# Shaping an antibody Fv against a bacterial GIY-YIG domain

This site poses a problem of mixed chemistry. A helix and neighbouring strands present nonpolar side chains among charged ones, so a binder has to cover greasy surface without burying a charge that has no partner. The target is a bacterial GIY-YIG domain-containing protein, and the binder is an antibody Fv. All structures and binding changes here are computational predictions, unconfirmed by measurement.

Target sequence: MKSKKTAANKSWVVYLLRCNDNSIYTGCTNDIEKRLIAHSKGTASKYTRAKRPVKLLKISRHMNRKEAMRLEIEIKKMPKEKKIVALG

Starting Fv: VH: QVHLVQSGAEVKEPGSSVTVSCKASGGSFRTYVISWVRQAPGQGLEWMGGIILIFGTTTSAQRFQGRVTFTADESTTTVYMDLSSLRSDDTAVYYCARIDIYIYLPDLTLVVSAMVSWGQGTLVTVSS VL: EIVMTQSPATLSLSSGERATLSCRASRSVGTNLAWYQQKPGQAPRLLIYDASRLETGFSARFAGSGSGTEFTLTISSLQSEDSAIYYCQQYLVFGSWTFGQGTKVEIK

Predicted complex (target, then binder):
Amino acid sequence: MKSKKTAANKSWVVYLLRCNDNSIYTGCTNDIEKRLIAHSKGTASKYTRAKRPVKLLKISRHMNRKEAMRLEIEIKKMPKEKKIVALG
Amino acid sequence: QVHLVQSGAEVKEPGSSVTVSCKASGGSFRTYVISWVRQAPGQGLEWMGGIILIFGTTTSAQRFQGRVTFTADESTTTVYMDLSSLRSDDTAVYYCARIDIYIYLPDLTLVVSAMVSWGQGTLVTVSS
Amino acid sequence: EIVMTQSPATLSLSSGERATLSCRASRSVGTNLAWYQQKPGQAPRLLIYDASRLETGFSARFAGSGSGTEFTLTISSLQSEDSAIYYCQQYLVFGSWTFGQGTKVEIK
Repeated sequence: MKSKKTAANKSWVVYLLRCNDNSIYTGCTNDIEKRLIAHSKGTASKYTRAKRPVKLLKISRHMNRKEAMRLEIEIKKMPKEKKIVALG
Repeated sequence: QVHLVQSGAEVKEPGSSVTVSCKASGGSFRTYVISWVRQAPGQGLEWMGGIILIFGTTTSAQRFQGRVTFTADESTTTVYMDLSSLRSDDTAVYYCARIDIYIYLPDLTLVVSAMVSWGQGTLVTVSS
Repeated sequence: EIVMTQSPATLSLSSGERATLSCRASRSVGTNLAWYQQKPGQAPRLLIYDASRLETGFSARFAGSGSGTEFTLTISSLQSEDSAIYYCQQYLVFGSWTFGQGTKVEIK
């Protein structure tokens, strides 16, 4: 039985990135939407860091912080093949 | 391999509106940015705008602001472009295109790719 | 608005010749420059991204170069299937993307 209480603040997502070694990184955040909105409005400037960017592979629907952290932990335990399906 | 399949050709009267659909199959729909580009007969490519599917946020090229709307239906993995107040110089082939999102770690700086995959195009003809 | 200017408008060459297409931006776009190939009756295809990276599915005969305001697409040995219109496009800031007017490449 899922939690019956609707989260008052559903600002968190769980995401998967494809890393350069083809592994899958799992994380959660409440900040990804704000950064993307800033970029879409043309406020993001050119990026000069030497770091190589990684592809956003999948992103969850919004949820509260506790739900996101729990899902992140559960997905990190999974085999690579199951992570993508689980985030669904 | 993400495939983008667009709705069929349309013939419209001046002053009316058109909606062009773009169905995405394959991949993870929510991670895409869908962009729209048009091409008048014998002319070059013109970027119109797009929708960032994660959040449903949109942007338009300045010349289309107030006339173009982008929406999405995640359940059918379909994006829609609605262009209103049509005039004869809106006659063109309209393309949708997929853009991927990339992230710099650890600060989660987001960047976008070029248009990596294109729909087949939809001819919209506005009669005089 | 960043204006993208391509030259020449048309490039007519014999099979096997080297084609050189130019693209100039009205202000710096860094390496945020793509090239697209469009054949008659078809949608554009992404050919080059990040100014110099070749997209999967294209021959190594295609090479992109440049940064800032000056960019070049080179086809080292022109084949009949390379007849197309080639567009450069800057993607520096999402929301203000622009294309060049295109260069038509044709075989004599």

Binder residues are marked HC (heavy chain) or LC (light chain) and numbered sequentially along each chain. Residues without a chain label belong to the target. Each trial is compared with the working design, the best so far, which is initially the starting Fv.

## 1. HC L105P and L108P

Two CDR-H3 leucines become prolines. HC L105 packs against L17 and V54, and HC L108 against Y15 and T29. Predicted affinity is lower, and the pair is dropped. The variant has no reliable pose. Proline restricts the backbone, so the loop may be distorted, but neither mutation can be blamed individually.

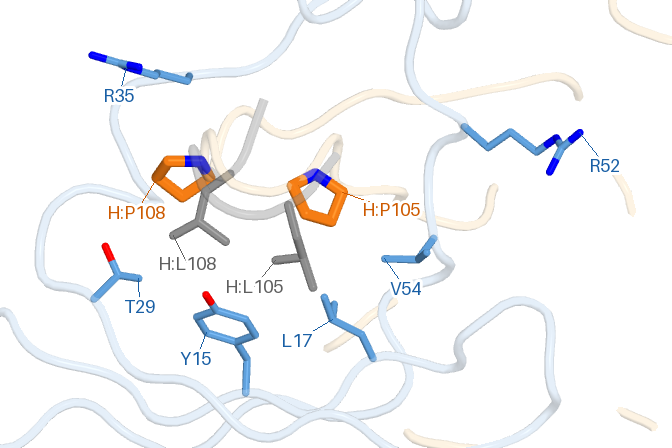
HC L105P and L108P near target Y15, L17, T29 and V54, with old side chains gray, new ones orange and target residues blue. Dashes in these pictures mark polar contacts in a single prediction; the text counts only contacts that most of the models share.

## 2. HC R30F and T31F

In CDR-H1, HC R30 rests on I59 and hydrogen-bonds to its backbone, close to the like-charged R61. HC T31 touches L56 and K58. Making both phenylalanine is predicted to be harmful, and the working design stands. No dependable pose emerges. Phenylalanine cannot supply the side-chain hydrogen bond, and adjacent rings may crowd the strand.

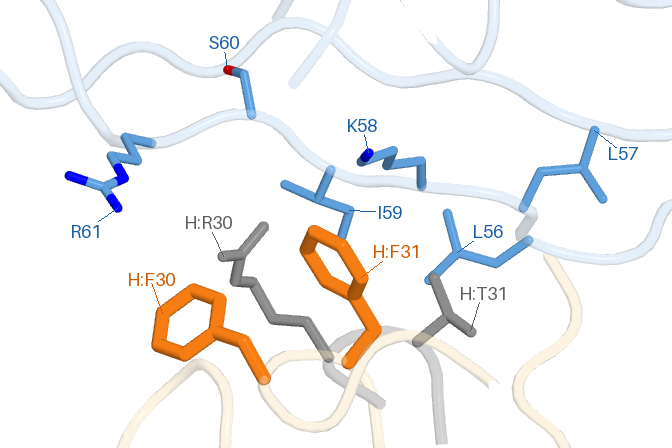
HC R30F and T31F beside target L56, K58, I59 and R61.

## 3. HC L108G

Glycine alone replaces HC L108, the leucine against Y15 and T29. Computed binding goes down, so leucine stays. The variant cannot be placed with confidence. The likely reading is that, in the present pose, the loop relies on the leucine for packing or shape.

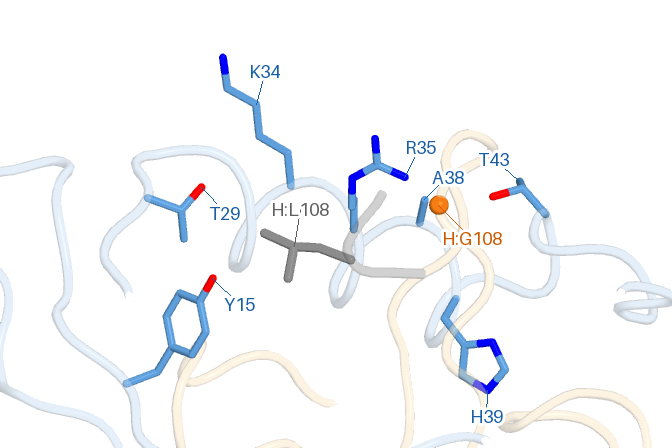
HC L108G laid onto the earlier pose, near target Y15, T29 and R35.

## 4. HC L110F

HC L110 in CDR-H3, which contacts L36 on the helix, becomes phenylalanine. The mutation is predicted to be harmless, but brings no advantage and is not kept. The ring reaches I32, R35, L36 and H39, and its backbone hydrogen-bonds to H39. There is evidently room for it, though the wider contact does not translate into a predicted gain.

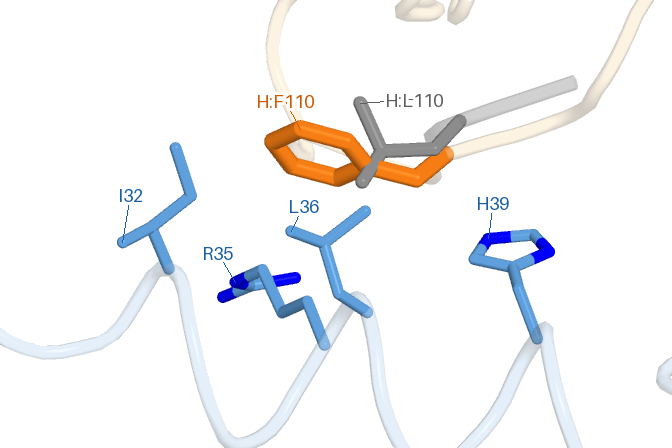
HC L110F with target I32, R35, L36 and H39.

## 5. HC F55H and L108D

HC F55 in CDR-H2 covers I32, E33 and L36, while HC L108 lies on Y15 and T29. With histidine and aspartate in their places, the Fv is predicted to bind more weakly, and both are discarded. Its pose is uncertain. Each adds polarity at a largely nonpolar contact, although trial 3 suggests that losing the leucine could be enough.

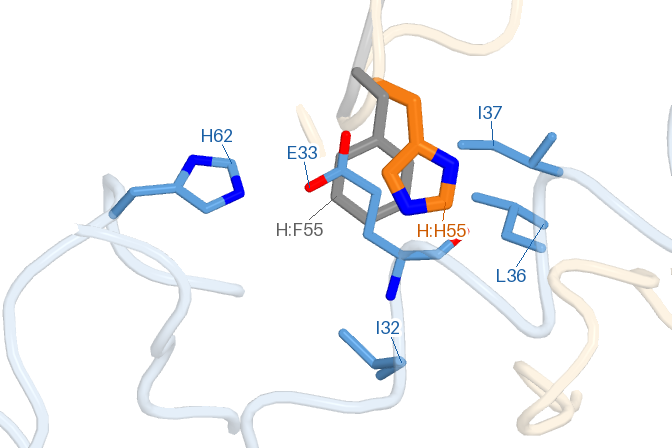
HC F55H laid onto the earlier pose, near target I32, E33 and L36.

## 6. LC F94N

Asparagine replaces LC F94, a CDR-L3 residue that only grazes S40. Predicted affinity is about the same, and the mutation is left out. The asparagine finds no stable partner, and HC F55 loses touch with I32. This position probably contributes little.

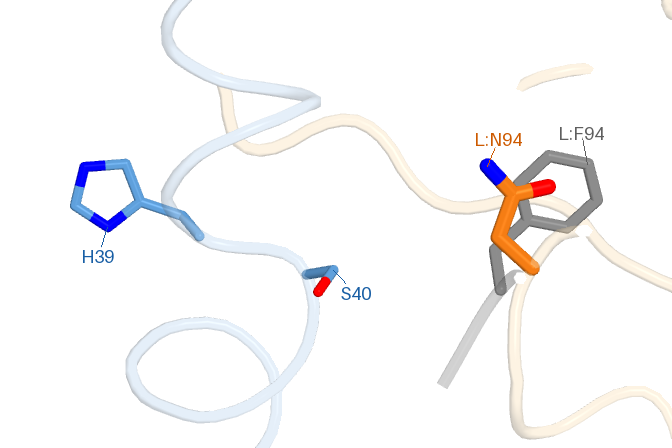
LC F94N near target H39 and S40.

## 7. HC F55W and Y104V

This trial enlarges HC F55, which sits on I32, E33 and L36, and shrinks HC Y104, which spans Y47, K51, R52 and P53. Computed binding holds level, so neither is adopted. The tryptophan trades L36 for K34, the valine retains only K51 and P53, and HC V112 picks up L36. Both mutations may be tolerated, or their effects may cancel.

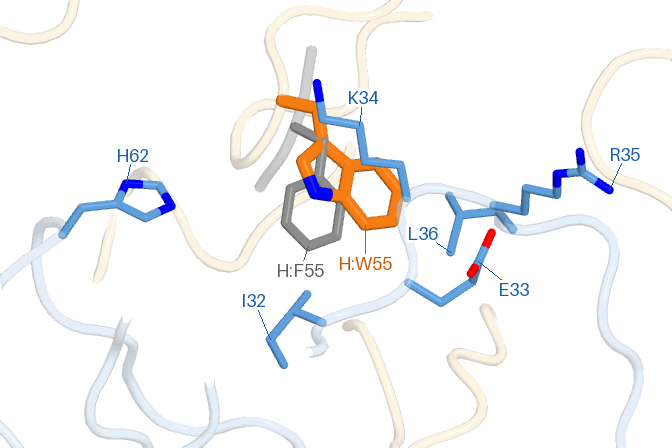
HC F55W with target I32, E33, K34 and L36.

## 8. HC Y102W and L108G

HC Y102 in CDR-H3, lying along P53, V54 and K55, becomes tryptophan, and HC L108, on Y15 and T29, becomes glycine. The modelled interface deteriorates, and the working design is retained. No trustworthy pose is available. Because the glycine is predicted to be harmful by itself, this says little about the tryptophan.

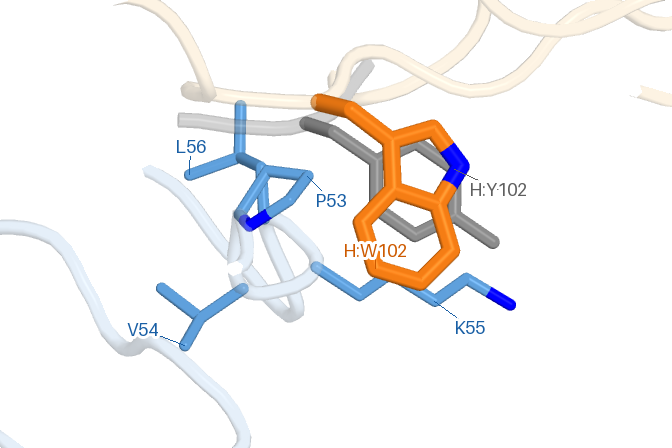
HC Y102W laid onto the earlier pose, beside target P53, V54 and K55.

## 9. HC D100E

HC D100 in CDR-H3 packs against K55 and forms a salt bridge with it. Lengthening it to glutamate is predicted to be harmless, with no gain, so aspartate remains. The salt bridge survives, which probably explains the tolerance. Nearby contacts reshuffle: HC I101 loses its backbone hydrogen bond with L56, while HC I103 takes over packing on V54 from HC Y102.

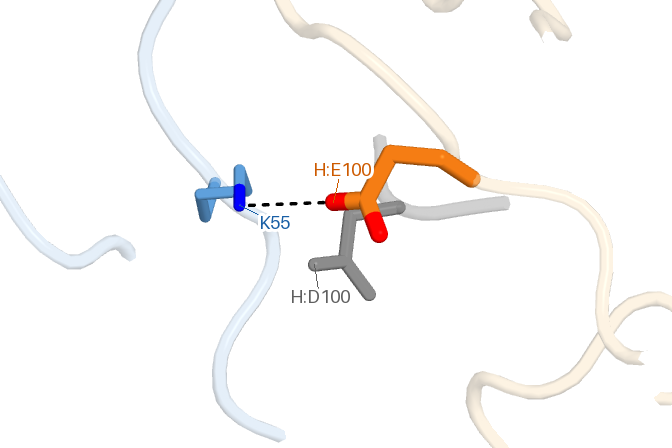
HC D100E with target K55.

## 10. HC F55V

Valine replaces the HC F55 ring that covers I32, E33 and L36. Predicted affinity is higher, and HC F55V enters the working design. The valine touches only E33, and the salt bridge between framework residue HC E74 and R61 disappears. These losses do not explain the gain. A compact side chain may simply let CDR-H2 settle more easily beside the helix.

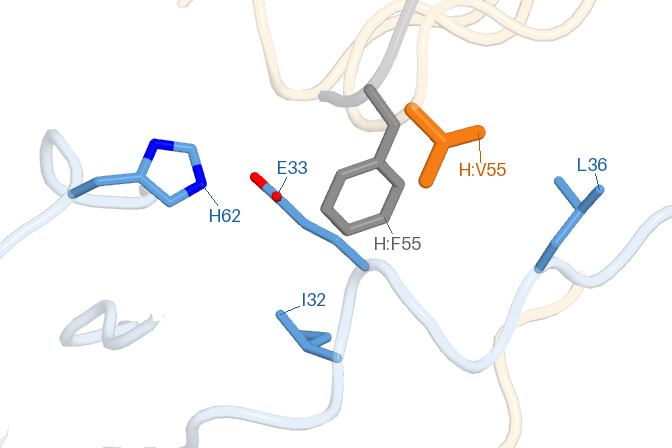
HC F55V near target I32, E33 and L36.

## 11. HC R30Y and Y102R

An arginine and a tyrosine exchange identities. HC R30 now packs against I59 and hydrogen-bonds to the S60 backbone, and HC Y102 lines P53, V54 and K55. Computed binding goes down sharply, and the pair is rejected. The model offers no credible pose. The new arginine may be repelled by K55, and the tyrosine may miss the backbone hydrogen bond, but the two effects cannot be separated.

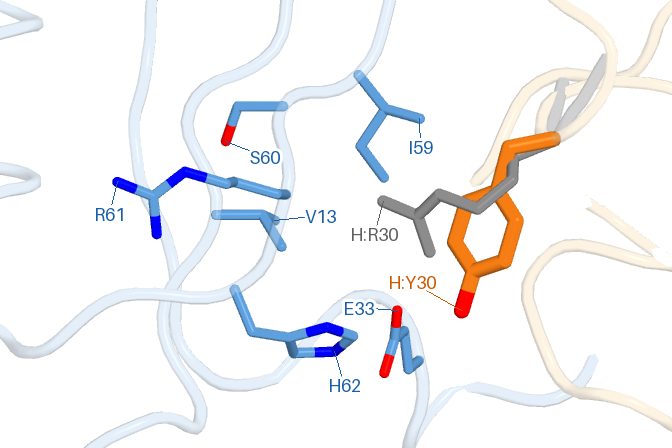
HC R30Y laid onto the earlier pose, near target I59, S60 and R61.

## 12. LC L92I

LC L92 in CDR-L3, whose backbone hydrogen-bonds to S40, becomes isoleucine. Predicted affinity is essentially unchanged, and leucine is kept. The isoleucine touches S45 instead. Elsewhere, HC I54 gains L36 and HC L105 loses a hydrogen bond to K51. These small exchanges appear to balance.

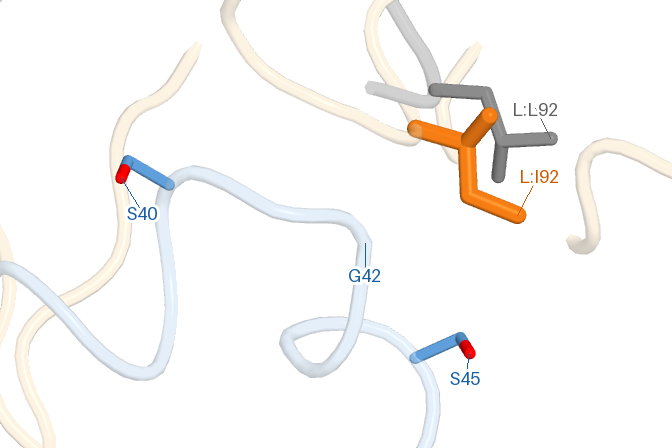
LC L92I with target S40, G42 and S45.

## 13. HC S28Q, L105P and V111F

HC S28 in CDR-H1 just brushes L57, K58 and I59. In CDR-H3, HC L105 contacts L17 and V54, with a backbone hydrogen bond to K51, and HC V111 contacts S40 and K41. Replacing them with glutamine, proline and phenylalanine is predicted to be helpful, and all three join the working design.

The pose shifts. HC Q28 packs against K58 and I59 and hydrogen-bonds to the I59 backbone, plausibly through its longer reach. HC P105 meets L17, Y25 and V54, and HC F111 spreads over Y47, T48, R49 and P53. CDR-H2 also gains helix contacts. No single mutation can take the credit, but this proline, also present in trial 1, is acceptable in this company.

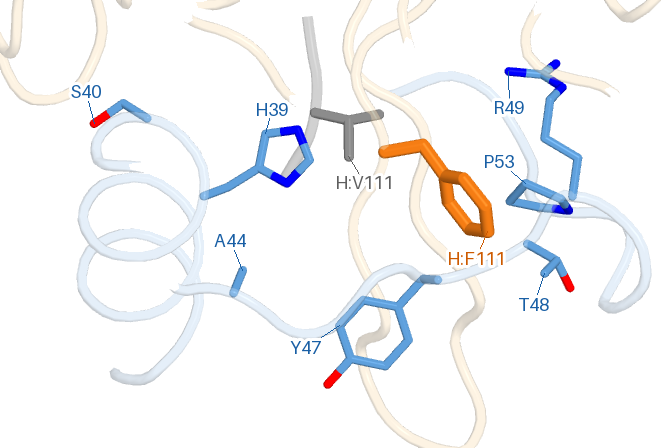
HC V111F near target S40, Y47, T48, R49 and P53.

## 14. HC Y102W and L108R

Tryptophan replaces HC Y102 along P53, V54 and K55, and arginine replaces HC L108, which now touches T29 and R35. The modelled interface improves, and both are carried forward.

The pose moves again. The tryptophan keeps the tyrosine's partners, perhaps covering them more fully, while the arginine has no lasting target contact. HC I103 gains L36, H39 and S40, as some CDR-H1 and CDR-H2 contacts lapse. The gain belongs to the pair. The earlier need for HC L108 seems to depend on the pose or the replacement.

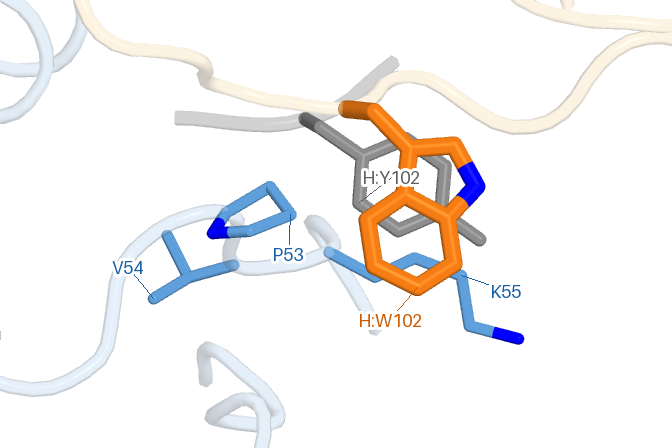
HC Y102W with target P53, V54 and K55, the old binder laid onto the new pose.

## 15. HC D100G

Glycine replaces HC D100, still salt-bridged to K55. The Fv is predicted to bind far more weakly, so aspartate stays. No pose can be assigned with confidence. Since glutamate is tolerated here, the lost negative charge is the likeliest cause, though a looser backbone could contribute.

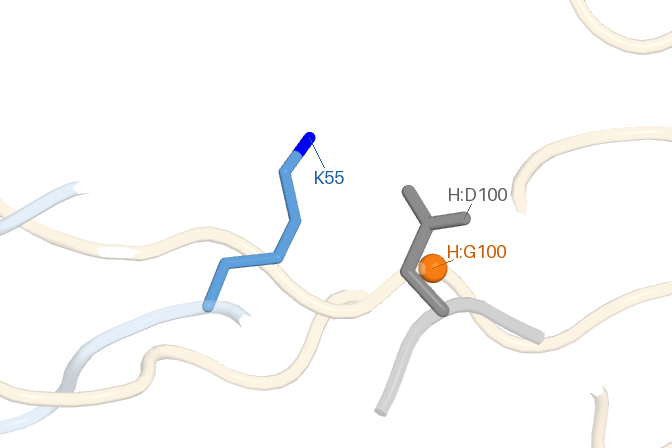
HC D100G laid onto the earlier pose, beside target K55.

## 16. HC D107G

Glycine replaces HC D107, a CDR-H3 residue that at this stage has no persistent target contact. Computed binding goes up, and the mutation is kept. The glycine makes no steady contact either, but neighbouring HC P106 now rests on S40 and K41. The effect is probably indirect, with glycine easing the turn that follows HC P105 and P106.

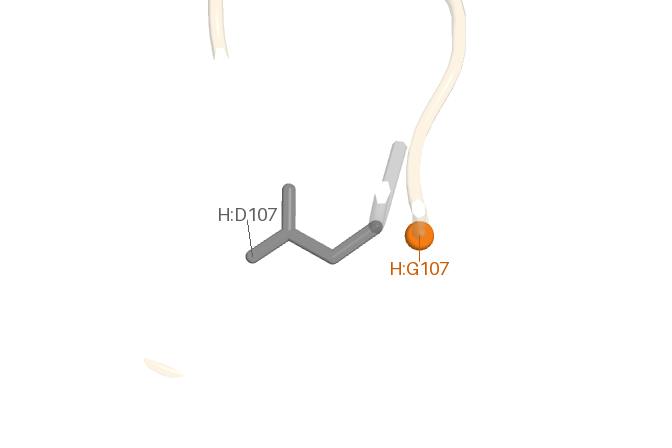
HC D107G, with no target residue close enough to be drawn.

## What the predictions favor at this site

The best design overall carries HC S28Q, F55V, Y102W, L105P, D107G, L108R and V111F, with an unchanged LC. It is predicted to bind far more tightly than the starting Fv, and its interface is modelled with confidence.

Final Fv: VH: QVHLVQSGAEVKEPGSSVTVSCKASGGQFRTYVISWVRQAPGQGLEWMGGIILIVGTTTSAQRFQGRVTFTADESTTTVYMDLSSLRSDDTAVYYCARIDIWIYPPGRTLFVSAMVSWGQGTLVTVSS VL: EIVMTQSPATLSLSSGERATLSCRASRSVGTNLAWYQQKPGQAPRLLIYDASRLETGFSARFAGSGSGTEFTLTISSLQSEDSAIYYCQQYLVFGSWTFGQGTKVEIK

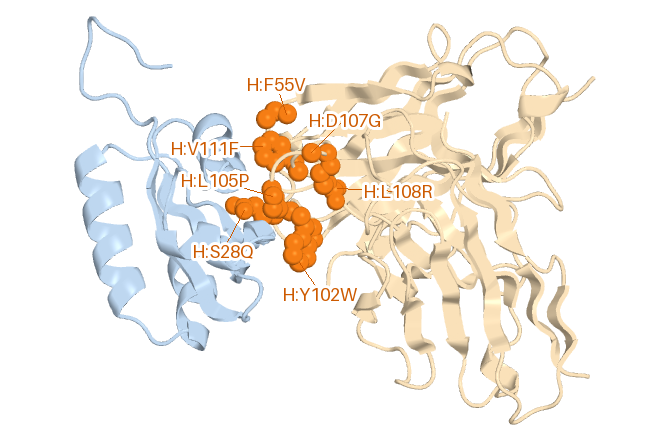
The whole final complex, with the target pale blue, the binder pale orange and side chains that differ from the start as orange spheres.

The predictions favor a CDR-H3 that pairs with the target's backbone, HC I101 with L56 and HC I103 with V54. Alongside, K55 calls for an acidic side chain at HC 100, and the P53 to K55 stretch suits an aromatic one at HC 102. Further along, HC Q28 and R30 provide long polar side chains that hydrogen-bond to the backbones of I59 and S60.

The helix takes mainly nonpolar cover. HC I103, P106 and L110 together cover L36, I37, H39, S40 and K41. HC F111 ends up on E33 and L36, away from its partners in trial 13. Compact valine is preferred at HC 55, as is glycine in the turn at HC 107. The LC mutations tried make little predicted difference.

The clearest thing to avoid is removing the acid opposite K55. Aromatic residues at HC 30 and arginine at HC 102 are also suspect, though tested only in pairs. Extra contacts do not guarantee higher predicted affinity, and a residue that matters in one pose, such as HC L108, needs reassessing once the pose moves.